# Fitting a nanobody to the helix and strands of HesB

A surface that mixes hydrocarbon side chains with exposed backbone poses a double problem: a binder must cover the nonpolar groups while supplying hydrogen-bond partners for any polar groups it buries. The Fe-S cluster assembly protein HesB from Microbacteriaceae presented such a site. Effects on binding were calculated rather than measured, as were all the structures.

The target sequence, possibly one domain of the protein: MLTISENAATIIKGLVNQIELENDAGLRIGTKPDDAKGLGLAIAPAPNEGDQVVERDGSRVFLDPAAAPELTDKELDALIDGDTFRFSLRTRS

The starting nanobody, the initial baseline: EVQLVESGGGLVQAGGSLRLSCAASGSISSSYGVGWYRQAPGKQRVVVASIISDGGTSYSNSVKGRFTISRDNAKNTVYLQMNSLKPEDTAVYYCWLLGPNGRLYWGQGTQVTVSS

Here is the predicted structure of the unmutated complex.
Amino acid sequence: MLTISENAATIIKGLVNQIELENDAGLRIGTKPDDAKGLGLAIAPAPNEGDQVVERDGSRVFLDPAAAPELTDKELDALIDGDTFRFSLRTRS
Amino acid sequence: EVQLVESGGGLVQAGGSLRLSCAASGSISSSYGVGWYRQAPGKQRVVVASIISDGGTSYSNSVKGRFTISRDNAKNTVYLQMNSLKPEDTAVYYCWLLGPNGRLYWGQGTQVTVSS
């Protein structure tokens, strides 16, 4: 199962609050259209039907069924650089 | 840096349709994601639709089945097709983009007014 780092959970909550989303909002992870192994992320108002939902500290991440098998050994992290950040996926040991 | 310009808003009767467009100055294919939110007078912002790079879409319950988000990566443009419009859909609509640098961008908005 995908895990969410403390930094990533904090960033996701901040993004949701910036847009003032409906109660179920979170970060959705799916595949890219031109690279089946590439992953895309977006703020989503709710999980899609069939999404796996992962939560940490009030943050929510929704996994597209096609992407979820690729994420079972990963951690979602966020690298913070000043007032910007980058999401990253790490393989867990 | 990314600039977003919305267009296509206007006045429409209930039951009508509008198509909103959002032109981006930067590549939307390299972004984390794009979408639309709206804000009615005196109300909080509400995300209505999002699309990730694989074409996967998500919608709020209030617009499911009526609104369709799409994009054209070659034109760096995001669309919102709005059908079966209701007076409750009256709002300023903004497109948003979550860039690869983690910054959230949005445009000036376009007014949609649905008369009963």

Numbering runs sequentially along each chain, without an antibody scheme. The site included a helix bearing L15, Q18 and I19, a strand running from G40 to A44, and another containing F85. The nanobody met it with its three CDR loops and part of its framework.

## G33S

G33S, in CDR1, was predicted to weaken binding. The glycine had formed a backbone hydrogen bond with target L41, and with serine no reliable complex emerged. In these surroundings, even a small side chain may have been hard to accommodate. The baseline stood.

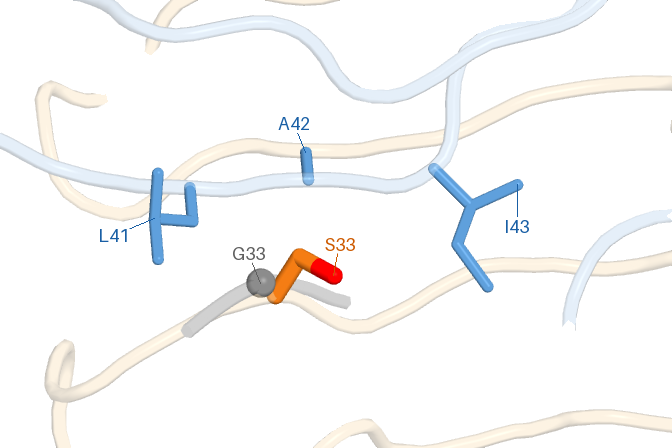
G33S beside target L41, A42 and I43, with the old side chain in gray, the new in orange and the target in blue. Only one of the repeated predictions is pictured each time, with dashes for its possible hydrogen bonds; the text goes by what most predictions agree on, which may be fewer bonds.

## Y32V

Y32V, also in CDR1, was predicted to diminish binding and was dropped. The tyrosine had lain against target L41 and F87 and hydrogen-bonded to the backbone of each. Valine gave no dependable pose, perhaps because it lacked the reach of the aromatic side chain.

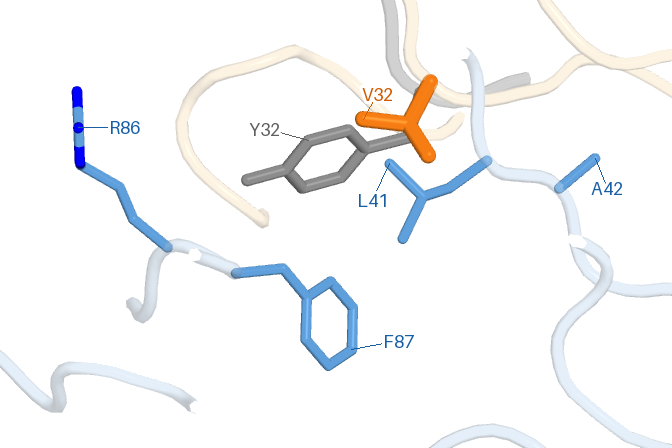
Y32V laid onto the earlier pose, near target L41, A42, R86 and F87.

## D54Y

D54Y, in CDR2, was predicted to strengthen binding and became the baseline. Aspartate had touched target G30, T31 and K32 and hydrogen-bonded to the T31 backbone, but sat near the like charge of target D64. Tyrosine instead covered K32, G38, L39 and G40. It probably helped by removing repulsion and laying a flat ring over a glycine-rich surface.

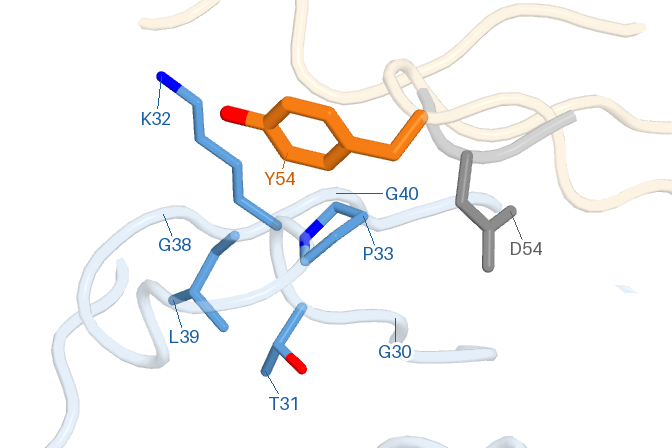
D54Y with target G30 to P33 and G38 to G40.

## G102I

With G102I, in CDR3, binding was predicted to strengthen. A backbone hydrogen bond to target F85 gave way to packing against L15, F85, R86 and F87. The added hydrocarbon surface apparently outweighed the cost to binder Y32, which lost its F87 contacts and its backbone bond with L41. The substitution was carried forward.

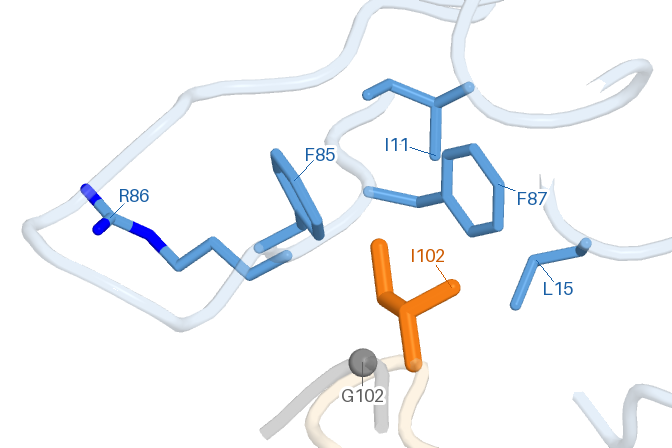
G102I among target I11, L15, F85, R86 and F87.

## S30D + G33S + T57S

Together, S30D + G33S + T57S were predicted to diminish binding. Binder position 30 made no lasting contact either way, and position 57 kept its backbone bond to target N48. S33 traded glycine's bond with target L41 for contact with A42, while binder Y54 slipped off L39 and G40. This echoed the earlier G33S result, though the other substitutions could have contributed. None was kept.

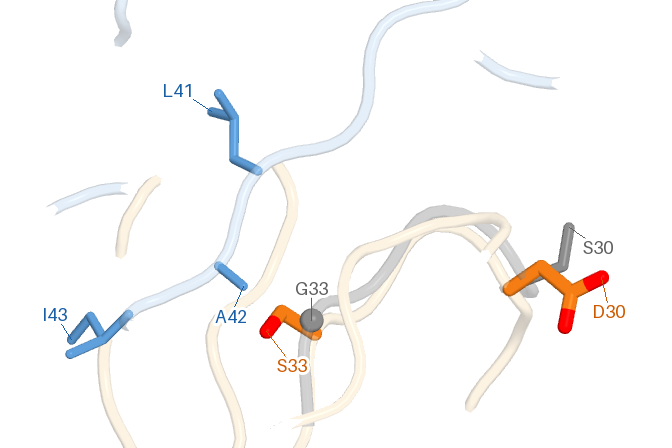
G33S and S30D, shown with target L41, A42 and I43.

## S58F

S58F, in CDR2, was predicted to weaken binding sharply, leaving the baseline unchanged. Serine had hydrogen-bonded to target N48, whereas the variant found no convincing docking arrangement. A phenyl ring cannot replace that bond and may also have been too bulky.

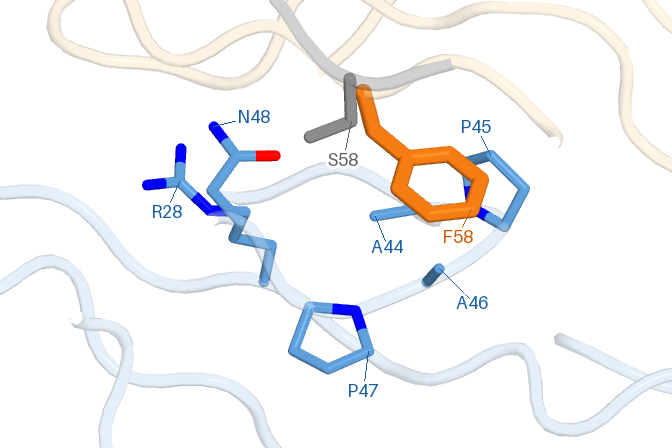
S58F laid onto the earlier pose, near target R28 and A44 to N48.

## S30D + I52G + P100N

The combination S30D + I52G + P100N was predicted to diminish binding greatly and was set aside. Binder I52 had rested on target G40, L41 and A42; glycine only grazed the latter two, and binder G33 lost its bond with L41. D30 stayed unengaged, and N100 merely brushed target F85 and R86. An unfilled space beside the strand was a plausible, but not isolated, cause.

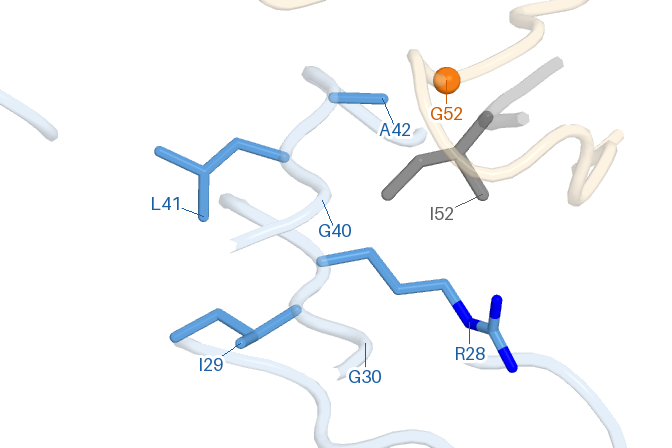
I52G between target R28 to G30 and G40 to A42.

## G33S + I52G + L98M

G33S + I52G + L98M was predicted to boost binding, and all three entered the baseline. S33 and G52 touched the target strand only lightly, giving up the earlier backbone bond and packing. In CDR3, M98 retained leucine's contacts with target L15, L41 and A42 and also reached I43.

G33S and I52G had each appeared in weaker variants. Since these positions are neighbours in the nanobody fold, removing the isoleucine may have made room for serine, but methionine's share could not be separated.

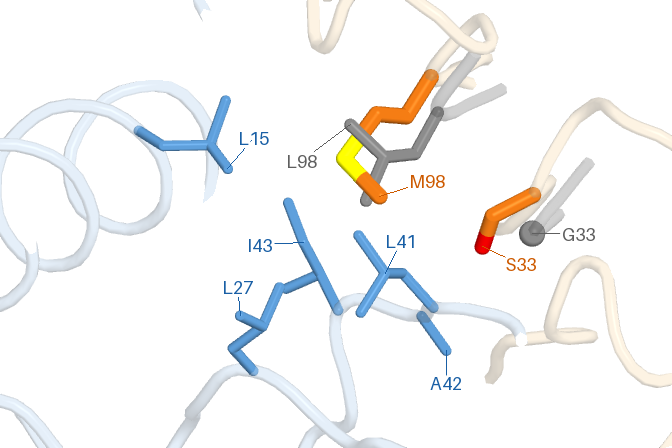
L98M and G33S with target L15, L27, L41, A42 and I43.

## S50N + S53T + Y54G

For S50N + S53T + Y54G, all in CDR2, binding was predicted to weaken severely. In the baseline, S50 hydrogen-bonded to the backbone of target I43 and S53 to that of L41. Y54 by now bonded to target R28 and spread across G30 to K32 and G40 to A42. With all these disturbed at once, no credible pose remained, and the variant was discarded.

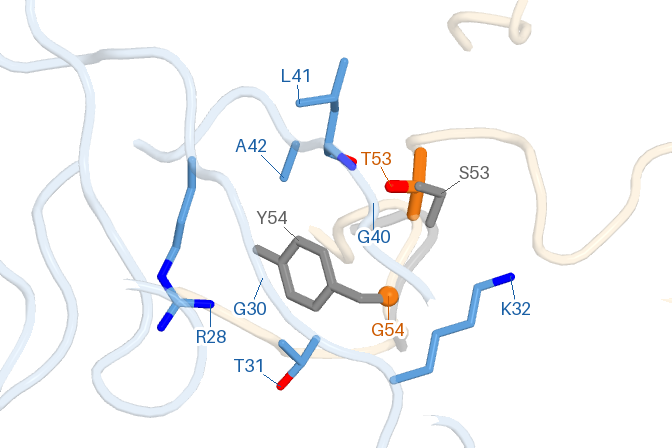
Y54G and S53T laid onto the earlier pose, near target R28, G30 to K32 and G40 to A42.

## S31A + T57S + P100N

S31A + T57S + P100N was predicted to strengthen binding and supplied the next baseline. Binder position 31 remained without steady contact, and position 57 preserved its bond to target N48. N100 formed a backbone hydrogen bond with target F85, where proline, which lacks an amide hydrogen, had made no steady contact. Binder S33 also bonded to the I43 backbone. These bonds may explain the gain, although no substitution was tested alone and P100N had earlier belonged to a much weaker variant.

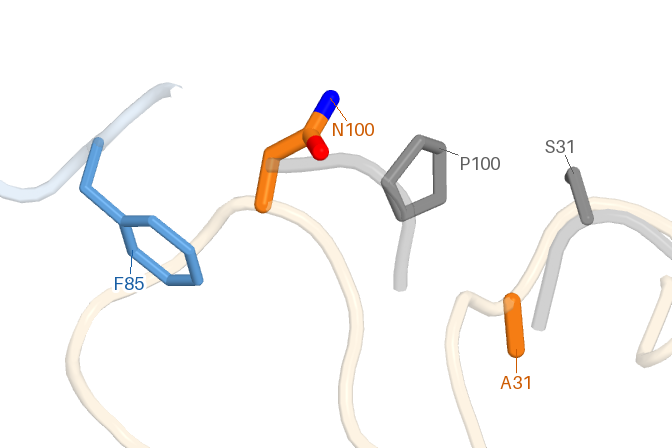
P100N and S31A with target F85, the old binder laid onto the new pose.

## L104N

L104N, in CDR3, was predicted to diminish binding markedly and was not retained. Leucine had nestled among target L15, Q18, I19 and I43. Asparagine held on to Q18 and hydrogen-bonded to the L15 backbone, but lost the packing against L15, I19 and I43. Although similar in size, an amide seemed a poor substitute for hydrocarbon here.

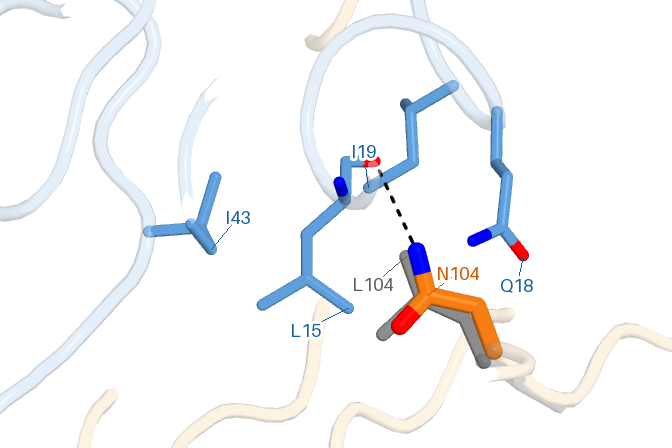
L104N among target L15, Q18, I19 and I43.

## S50E + S58T + W96F

When S50E + S58T + W96F were combined, binding was predicted to weaken greatly. E50 touched target I43 without serine's backbone bond, and T58 lay against A44 and P45 without the bond to N48. F96 kept tryptophan's contact with target I19 but lost I43. Any of these losses could have mattered, and the baseline was kept.

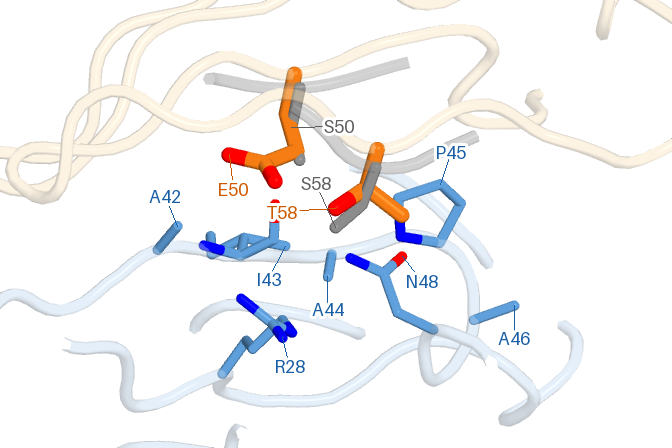
S58T and S50E near target R28, A42 to A46 and N48.

## N101L

N101L, in CDR3, was predicted to leave binding essentially unchanged. Leucine leaned on target D83 as asparagine had, suggesting that this contact depended little on polarity. Asparagine stayed in the baseline.

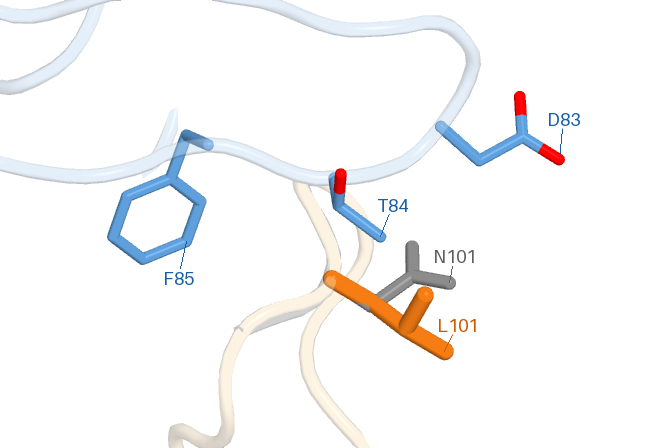
N101L beside target D83, T84 and F85.

## Y54L + Y59R + M98V

Y54L + Y59R + M98V was predicted to diminish binding substantially and went no further. L54 only skimmed target K32 and P33, losing tyrosine's broad coverage and its bond to R28. Binder position 59 remained marginal near target P45, while V98 kept L15 but fell short of I43. The smaller side chains at 54 and 98 were the likelier causes.

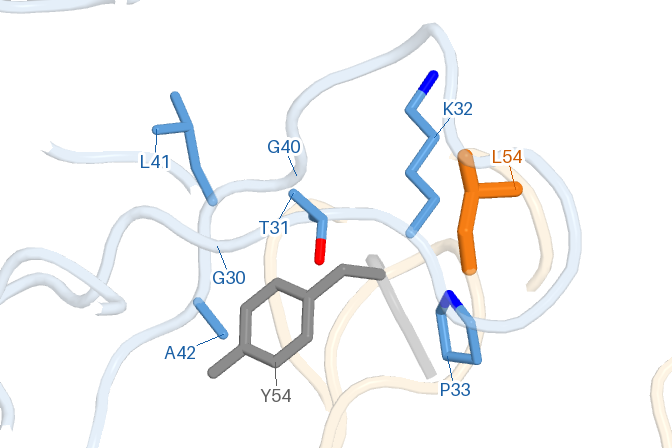
Y54L with target G30 to P33 and G40 to A42.

## S33N

With S33N, binding was predicted to weaken, so serine remained. Asparagine preserved the contact with target A42 and the bond to the I43 backbone. However, binder S53 lost its hydrogen bonding to target L41, and Y54 its bond to R28, suggesting that the larger side chain displaced neighbouring CDR2.

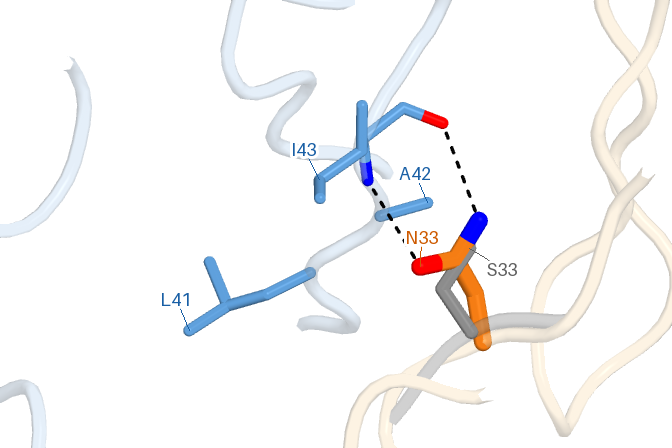
S33N beside target L41, A42 and I43.

## Y54T + S58Q + N100Y

The set Y54T + S58Q + N100Y was predicted to weaken binding severely and was not adopted. It replaced the ring spanning the target strands, the serine bonded to target N48 and the residue paired with the F85 backbone. No trustworthy pose resulted, so the loss could not be apportioned.

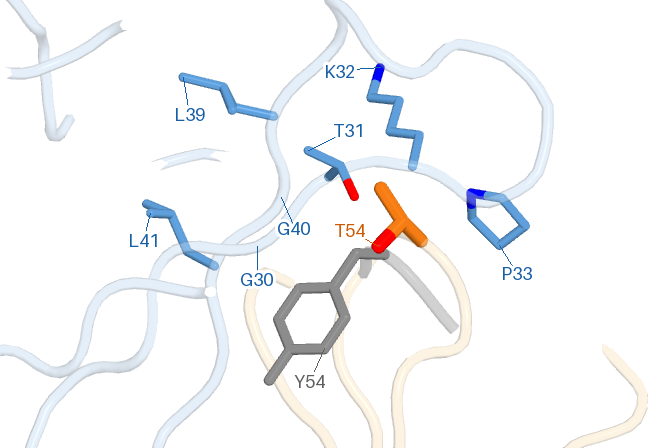
Y54T near target G30 to P33 and L39 to L41.

## W96G

W96G, at the base of CDR3, was predicted to diminish binding steeply. Tryptophan had bridged target I19 and I43, whereas glycine made no persistent contact, and framework R45 and V47 lost interactions with target Q18 to E20. The indole probably filled the space between helix and strand, and it was retained.

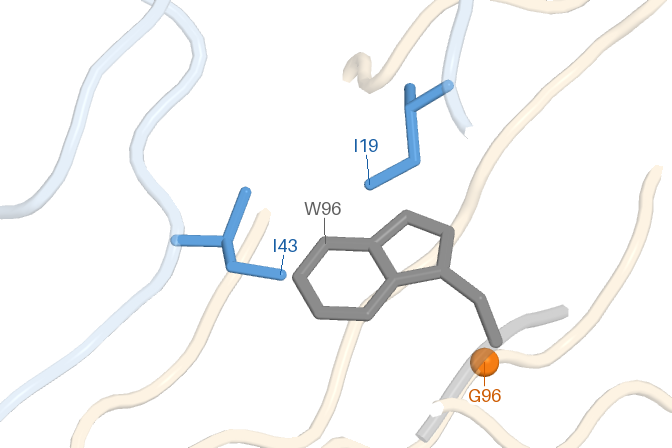
W96G with target I19 and I43.

## S50F + Y54E + I102Y

For S50F + Y54E + I102Y, binding was predicted to weaken drastically, and the baseline held. F50 could not offer serine's hydroxyl to target I43, and E54 returned a negative charge to the position where aspartate had been. Y102 replaced an isoleucine that had shifted to touch target D83, with backbone bonds to D83 and Q18. Without a reliable pose, individual effects remained unresolved.

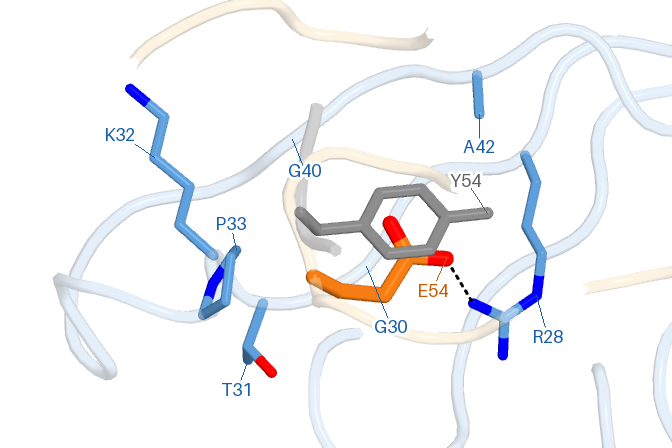
Y54E near target R28, G30 to P33, G40 and A42.

## The resulting design

The best design carried S31A + G33S + I52G + D54Y + T57S + L98M + P100N + G102I. It was predicted to bind far more strongly than the start, with a confidently modelled interface.

Its sequence: EVQLVESGGGLVQAGGSLRLSCAASGSISSAYSVGWYRQAPGKQRVVVASIGSYGGSSYSNSVKGRFTISRDNAKNTVYLQMNSLKPEDTAVYYCWLMGNNIRLYWGQGTQVTVSS

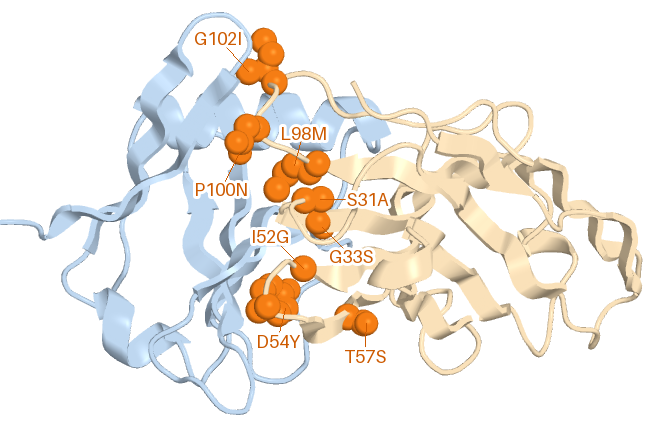
The final complex, with the target in pale blue, the binder in pale orange and side chains differing from the start as orange spheres.

## What the predictions favored

The predictions favored large nonpolar side chains over target L15, I19 and I43, supplied by binder W96, M98 and L104 with framework Y37, V47 and W106 around I19. Removing the side chain at 96 or making 104 polar was especially costly. Tyrosine was preferred at 54, covering the target strands and bonding to R28; every variant replacing it fared much worse, though each carried other substitutions. Y32 outperformed valine, isoleucine outperformed glycine at 102, and 101 accepted either asparagine or leucine.

Along the target backbone from L41 to I43, and at N48, the predictions favored small hydrogen-bonding residues: serines at binder 33, 50, 53 and 58. Serine at 33 was favored only alongside G52 and M98, while N100 added a backbone bond to target F85. The changes to avoid were extra bulk at these serines, an acidic residue at 54, and loss of hydrocarbon cover between the target's helix and strand.